Target, an ANTAR domain-containing protein from Streptomyces: MASPAQTGEAERLRQENAQLHRALDSRAVIDQARGMIMALAPCSSGAAWHVLVDVSQHANVKLRDVAHAMVSAGAGQPMPPELQDHLRRAFLRRRSAR

Starting design, an 81-residue minibinder: MSKEDRKEMREALKKGIKESRKKIKEIEKKIKAGKASKDDYKKLETLEGNLEDYEKFFVDFIKELEKEHGGVRVEDALKEL

Modelled complex:
Amino acid sequence: MASPAQTGEAERLRQENAQLHRALDSRAVIDQARGMIMALAPCSSGAAWHVLVDVSQHANVKLRDVAHAMVSAGAGQPMPPELQDHLRRAFLRRRSAR
Amino acid sequence: MSKEDRKEMREALKKGIKESRKKIKEIEKKIKAGKASKDDYKKLETLEGNLEDYEKFFVDFIKELEKEHGGVRVEDALKEL
Repeated sequence: MASPAQTGEAERLRQENAQLHRALDSRAVIDQARGMIMALAPCSSGAAWHVLVDVSQHANVKLRDVAHAMVSAGAGQPMPPELQDHLRRAFLRRRSAR
Repeated sequence: MSKEDRKEMREALKKGIKESRKKIKEIEKKIKAGKASKDDYKKLETLEGNLEDYEKFFVDFIKELEKEHGGVRVEDALKEL
């Protein structure tokens, strides 16, 4: 029979594992959003990264949430108008910096 | 991924990490001075979350480069940050 201390450690390890799995999910959706931007622009992987960061900073929305909104839009769920506007402006800023 | 693309992506990740750290320090300075707004605290939350993603992405990216090409070690790459 496991002691209370061993039970508490096992629970902490399960919670840590869940945190790691959530971090891996965030990377996957960010990678997908980068791929979408690379196709739309087109642009390099680094330039696509800058677009995501630009939207995140101007909208004050976490990078993972911006990426999720983009991927969902590709699946047919409309992107929130504010994020769509920031994305459009980010593309314009990148083009102007040339 | 070409050699130029790998260098560009590595630099973009480093820049994102460094810029986030700088902005966090700026907000922390406002907090110490008692001048931070509610918007500053929201920005801090966003920046801290983004920094976590940037650092994880950077480490994973370097690990992929180390596996595929060799010569780049995660420990050495982290010294650039």

The site is mostly helical. The target's I30, W49, V53 and L63 offer nonpolar surface, alongside basic R27, R34 and R64, polar H50, S56 and Q57, and a loop from N60 to K62. The binder meets it with helices 1 and 2. None of these binders has been made or assayed, so structures and outcomes alike are predictions.

## Mutant 1

Q: In binder helix 2, K42 grazes target N60, N50 hydrogen-bonds to target S56 and the L63 backbone, and D60 pairs with target R27. What do K42H, N50W and D60E do?

A: The mutant ranks worse than the start and has no reliable pose. Tryptophan may be too bulky here, but any of the edits could be responsible.

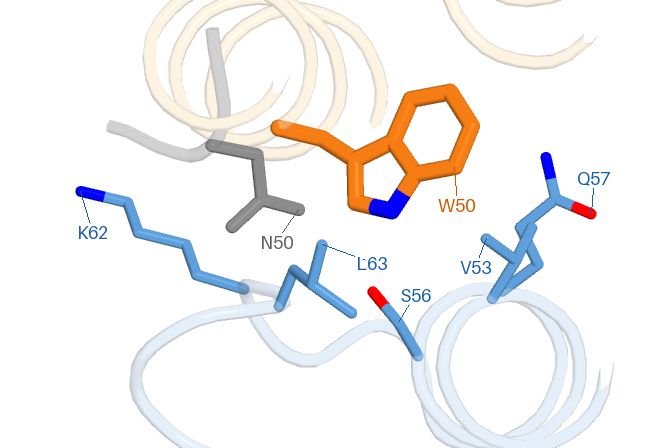
N50W near target S56, K62 and L63, with the old side chain gray, the new one orange and target residues blue. Each close-up shows one of several predicted models, with close polar atoms joined by dashes; the text goes by what most predictions agree on, which may be fewer bonds.

## Mutant 2

Q: What if N50H alone replaces the asparagine bonded to target S56 and L63?

A: A weaker binder than the start is expected. Its placement is uncertain; histidine's larger ring probably cannot reproduce asparagine's fit.

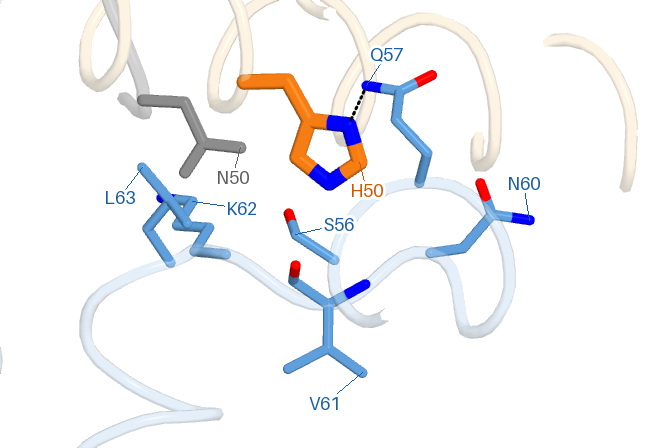
N50H beside target S56, V61 and L63.

## Mutant 3

Q: Binder M9, in helix 1, rests against target R34, S45 and W49. How does M9R fare with N50V, which removes the side-chain bonds to target S56 and L63?

A: It ranks worse than the start, with no dependable pose. Arginine near target R34 or the missing hydrogen bonds could matter, but neither is isolated.

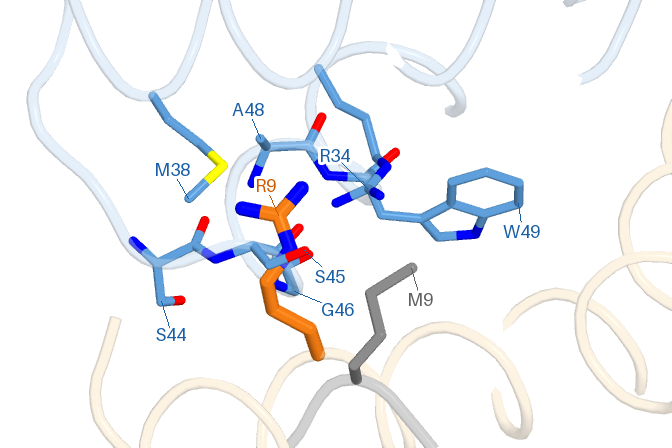
M9R overlaid on the earlier pose, near target R34, S45 and W49.

## Mutant 4

Q: Binder T46 in helix 2 touches the target loop and bonds to its N60, while binder D53 contacts target S26, I30 and R64. What follows from T46S and D53V, plus M9R beside target W49?

A: The starting design stays ahead, and the new contacts are uncertain. Valine cannot keep the salt bridge to target R64, one plausible cost.

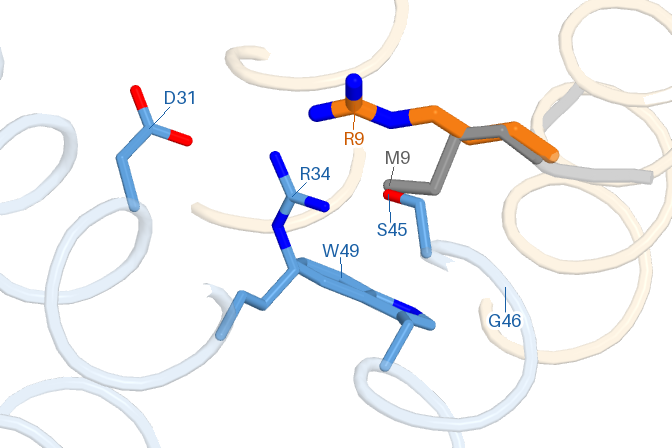
M9R on the earlier pose, with target D31, R34 and W49.

## Mutant 5

Q: M9R and T46S again alter contacts with target W49 and the loop. What happens when K43E joins them, at a helix 2 residue that brushes target N60?

A: Binding is predicted to be weaker than at the start. No convincing pose emerges to show why.

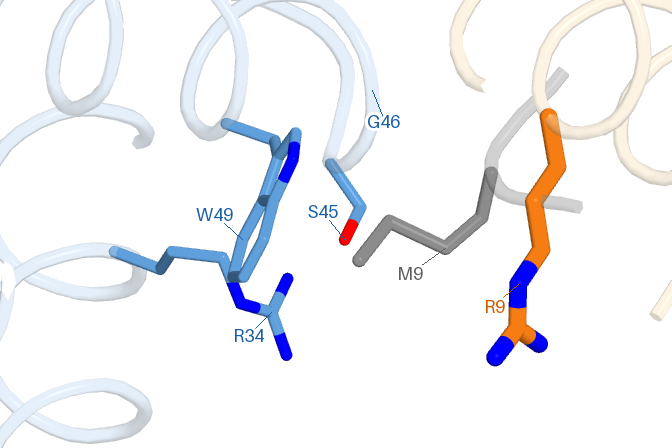
M9R superimposed on the earlier pose, by target R34, G46 and W49.

## Mutant 6

Q: Binder E8 touches target S44 and G46, D53 pairs with target R64, and Y54 lies against target W49, V53 and L63. How do E8I, D53A and Y54L fare?

A: They rank worse than the start and leave the pose unresolved. Losing polar contacts and shrinking an aromatic side chain could both contribute.

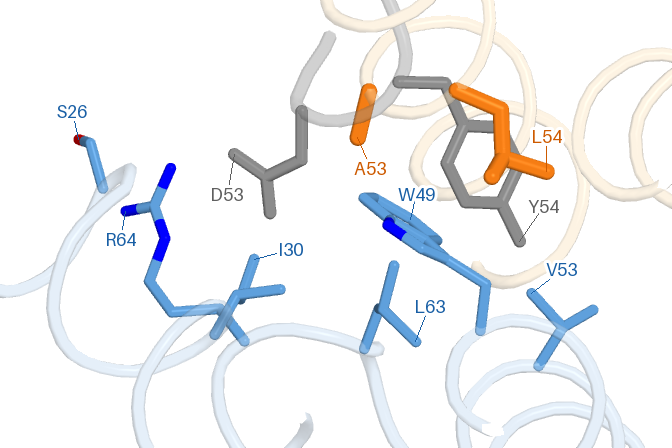
Y54L and D53A among target W49, V53, L63 and R64.

## Mutant 7

Q: Neither E11 in binder helix 1 nor K56 in helix 2 touches the target steadily. What do E11M and K56L do?

A: This mutant ranks far better and becomes the best design so far, so both edits carry forward. L56 now meets target A23, while M11 makes no lasting contact. Binder E45 gains contact with target K62, and M9 leaves target R34. Leucine plausibly extends the nonpolar interface and removes a positive charge near target R27, though its effect is not isolated.

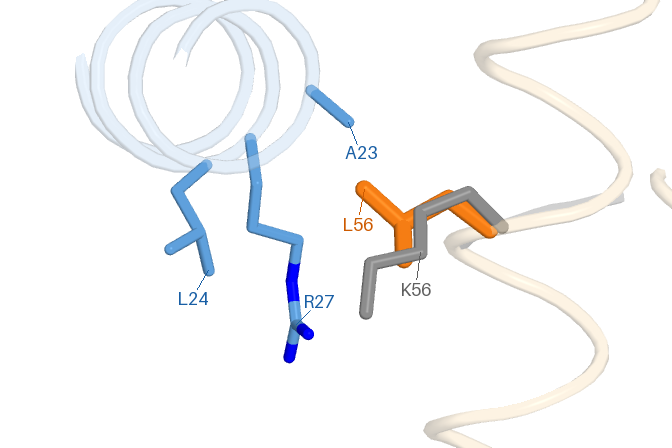
K56L beside target A23, L24 and R27.

## Mutant 8

Q: Binder E19 in helix 1 only skims target Q57. What does E19N do?

A: It ranks far worse than mutant 7. N19 has no steady target contact, but so small a change does not explain the drop.

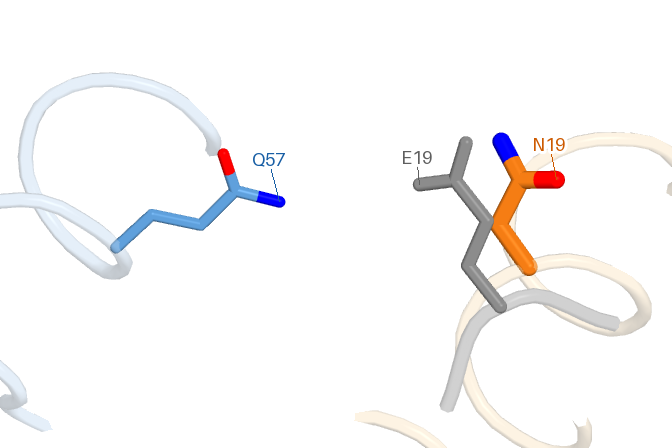
E19N near target Q57.

## Mutant 9

Q: Binder R6 has no stable target contact, E19 skims target Q57, and N50 bonds to target S56 and L63. What if mutant 7 receives R6E, E19N and N50V?

A: A stronger binder is expected, and all three edits are kept. The pose shifts: V50 lies against target V61 and K62, and N19 against target Q57. Binder D5 gains a salt bridge to target R34 and contacts with S45 and W49, while binder L13 and E45 lose target W49 and K62, respectively.

E19N and N50V each appear in earlier losing mutants, so their value seems to depend on context. Compact valine may suit the loop in this pose, and R6E may favor approach to the basic site.

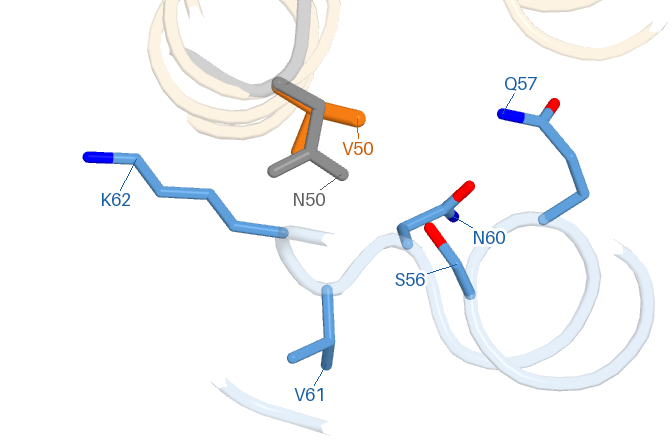
N50V by target S56, V61 and K62, with the old binder laid onto the new pose.

## Mutant 10

Q: Binder M9 now leans only on target W49. What does M9R do alone?

A: The ranking is essentially unchanged, and mutant 9 remains the best design so far. R9 still contacts target W49, probably because its long side chain can stand in for methionine. Binder D5 loses its contacts, perhaps offset by gains at binder E8, L13 and D53.

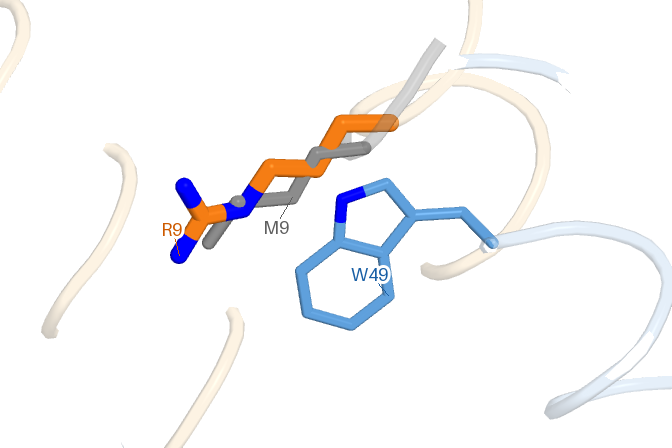
M9R beside target W49.

## Mutant 11

Q: In binder helix 1, E8 touches target G46 and bonds to H50, while K23 bonds to target Q57 and N60. How do E8D and K23L fare?

A: Much weaker binding than for mutant 9 is predicted, without a trustworthy pose. Leucine cannot make lysine's hydrogen bonds, and aspartate may fall short of target H50.

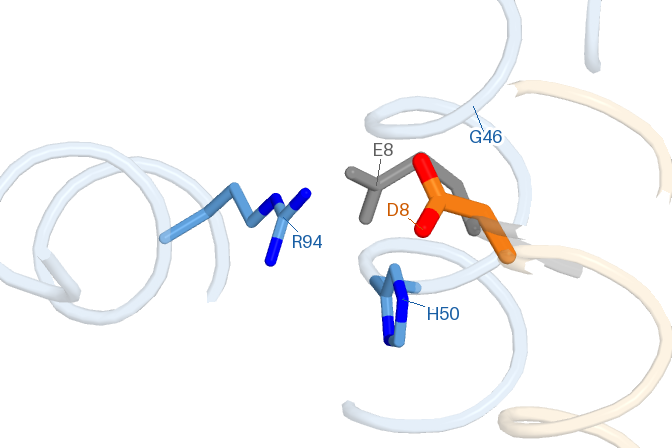
E8D with target G46, H50 and R94.

## Mutant 12

Q: Binder E8 bonds to target H50, L13 grazes target V53 and L63, and K43 brushes target N60. What comes of E8K, L13I and K43E?

A: The mutant ranks far worse than mutant 9 and cannot be placed reliably. Charge reversal at binder position 8 is one suspect, though the other edits may contribute.

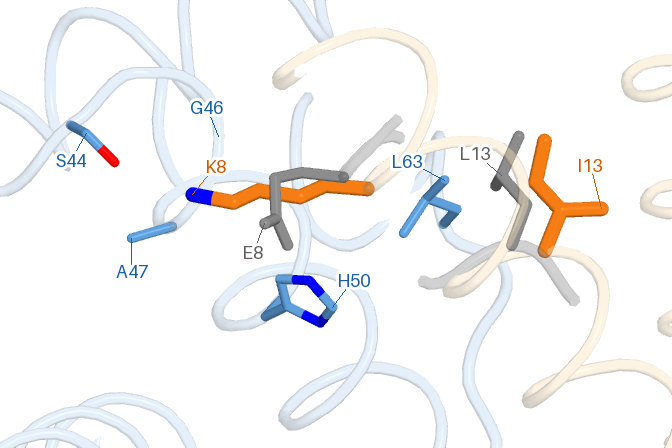
E8K and L13I on the earlier pose, near target G46, H50 and L63.

## Mutant 13

Q: Binder K23 bonds to target Q57 and N60, and F57 in helix 2 covers target R27, I30 and W49. What do K23E and F57D do?

A: A much weaker binder than mutant 9 is expected, with uncertain contacts. Glutamate lacks lysine's hydrogen-bond donors, and aspartate probably suits the nonpolar patch poorly.

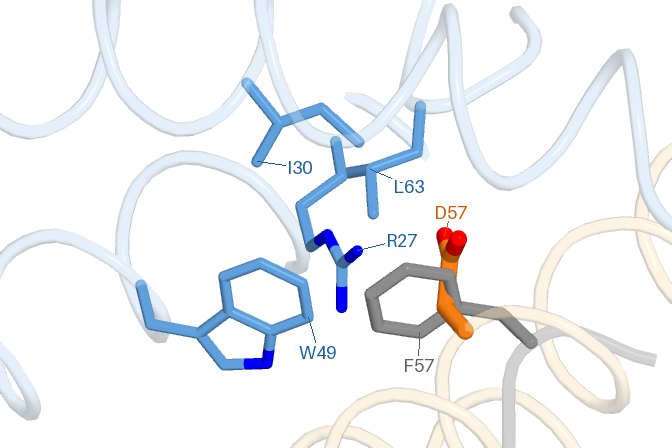
F57D amid target R27, I30, W49 and L63.

## Mutant 14

Q: Binder L13 lightly touches target V53 and L63, S20 bonds to target Q57, and F57 covers the target's I30 patch. How do L13K, S20D and F57P fare?

A: They rank far worse than mutant 9, and no clear pose forms. Proline may disrupt helix 2, and both new charges could be costly to bury.

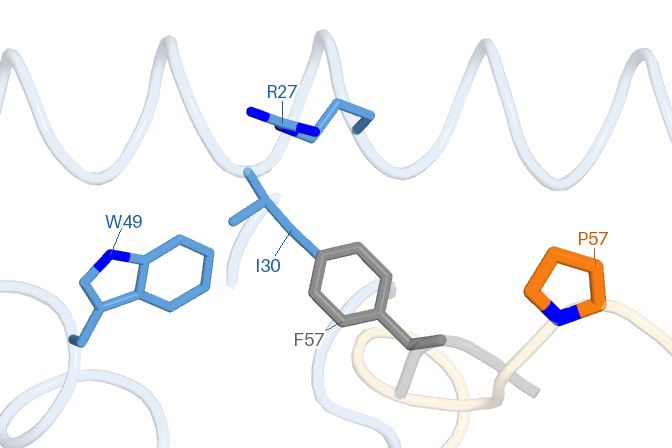
F57P overlaid on the earlier pose, by target R27, I30 and W49.

## Mutant 15

Q: What if F57V alone replaces the ring lying against target R27, I30 and W49?

A: It ranks better than mutant 9 and becomes the best design so far. V57 nestles against target I30 and L63. Binder L13 regains target W49, and D53 bonds to the backbone of target L63 and R64. A smaller side chain that stays nonpolar may let the helices settle closer.

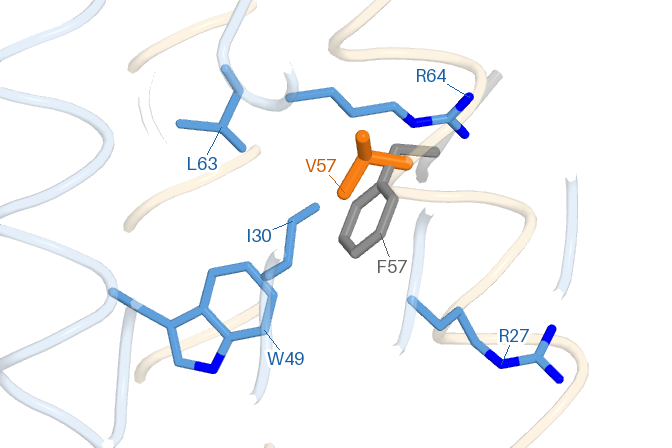
F57V among target I30, W49, L63 and R64.

## Mutant 16

Q: Binder M9 rests on target W49, and S20 bonds to target Q57. What follows from M9G and S20N?

A: Predicted binding is far weaker than for mutant 15. N20 keeps the bond, but G9 scarcely reaches target G46 and W49. Binder D5 trades target R34 and W49 for S44 and G46, E8 loses its bond to target H50, and N19 gains one to target Q57. Glycine is the likelier cause, since it removes packing and tends to loosen helices.

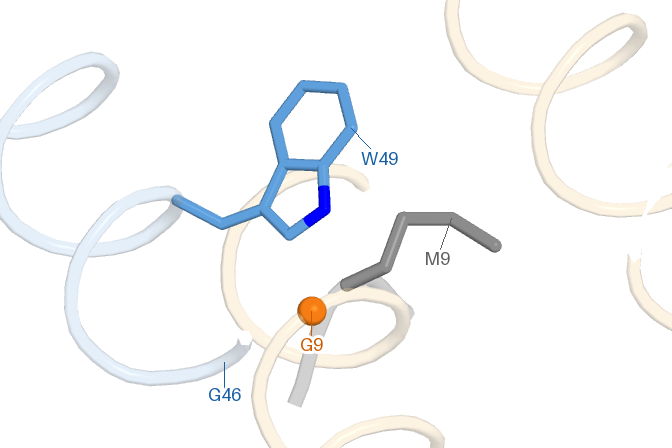
M9G near target G46 and W49.

## Mutant 17

Q: Binder M9 and L13 both contact target W49, and D60 touches target R27. What do M9V, L13P and D60N do?

A: This mutant ranks far worse than mutant 15 and lacks a credible pose. Proline may distort helix 1 at target W49, though the shorter valine and lost charge could also matter.

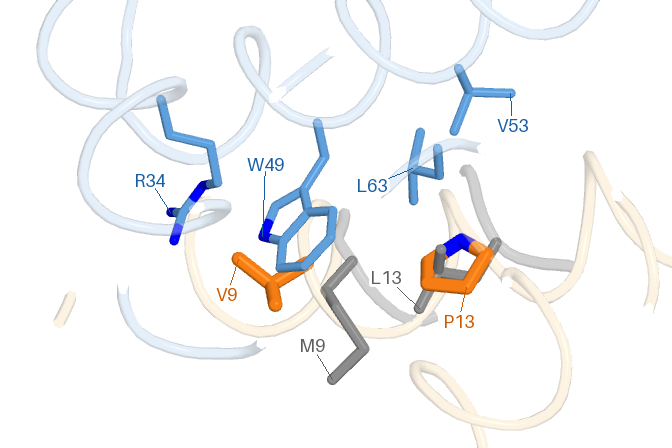
L13P and M9V on the earlier pose, with target R34, W49, V53 and L63.

## What the target wants

The best design overall is mutant 15, which carries R6E, E11M, E19N, N50V, K56L and F57V and ranks far better than the start.

Final sequence: MSKEDEKEMRMALKKGIKNSRKKIKEIEKKIKAGKASKDDYKKLETLEGVLEDYELVFVDFIKELEKEHGGVRVEDALKEL

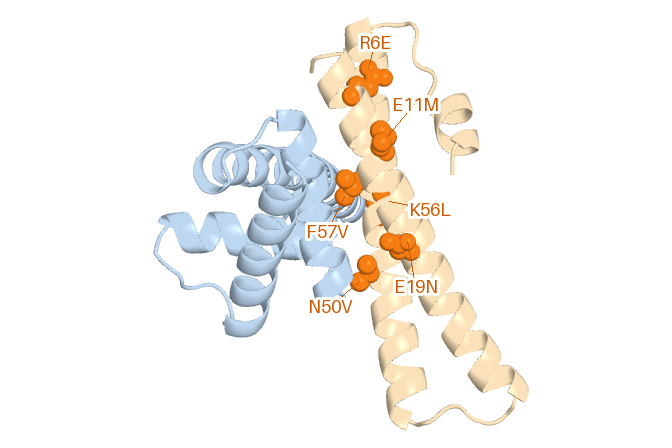
The final complex, with the target pale blue, the binder pale orange and side chains that differ from the start as orange spheres.

The predictions favor a nonpolar center, with binder M9, A12, L13 and F61 around target W49, and Y54 against target V53 and L63. Position 9 seems to need length, since arginine can substitute. Valine is preferred to phenylalanine at binder position 57, and valine at 50 fits the target loop in the shifted pose. Leucine at 56 and methionine at 11 are favored as a pair.

Around this center, the modelled interface uses acidic binder residues against target arginines: D5 with R34, D53 with R64, and D60 and E64 with R27. Hydrogen bonds run from binder E8 to target H50, and from binder S20, K23 and Y54 to target Q57.

The predictions disfavor helix prolines, glycine at binder position 9, rings at 50, aspartate at 57, and replacing E8, K23 or D53, although most of that evidence comes from combined edits. E19N is disfavored alone and is retained only alongside R6E and N50V.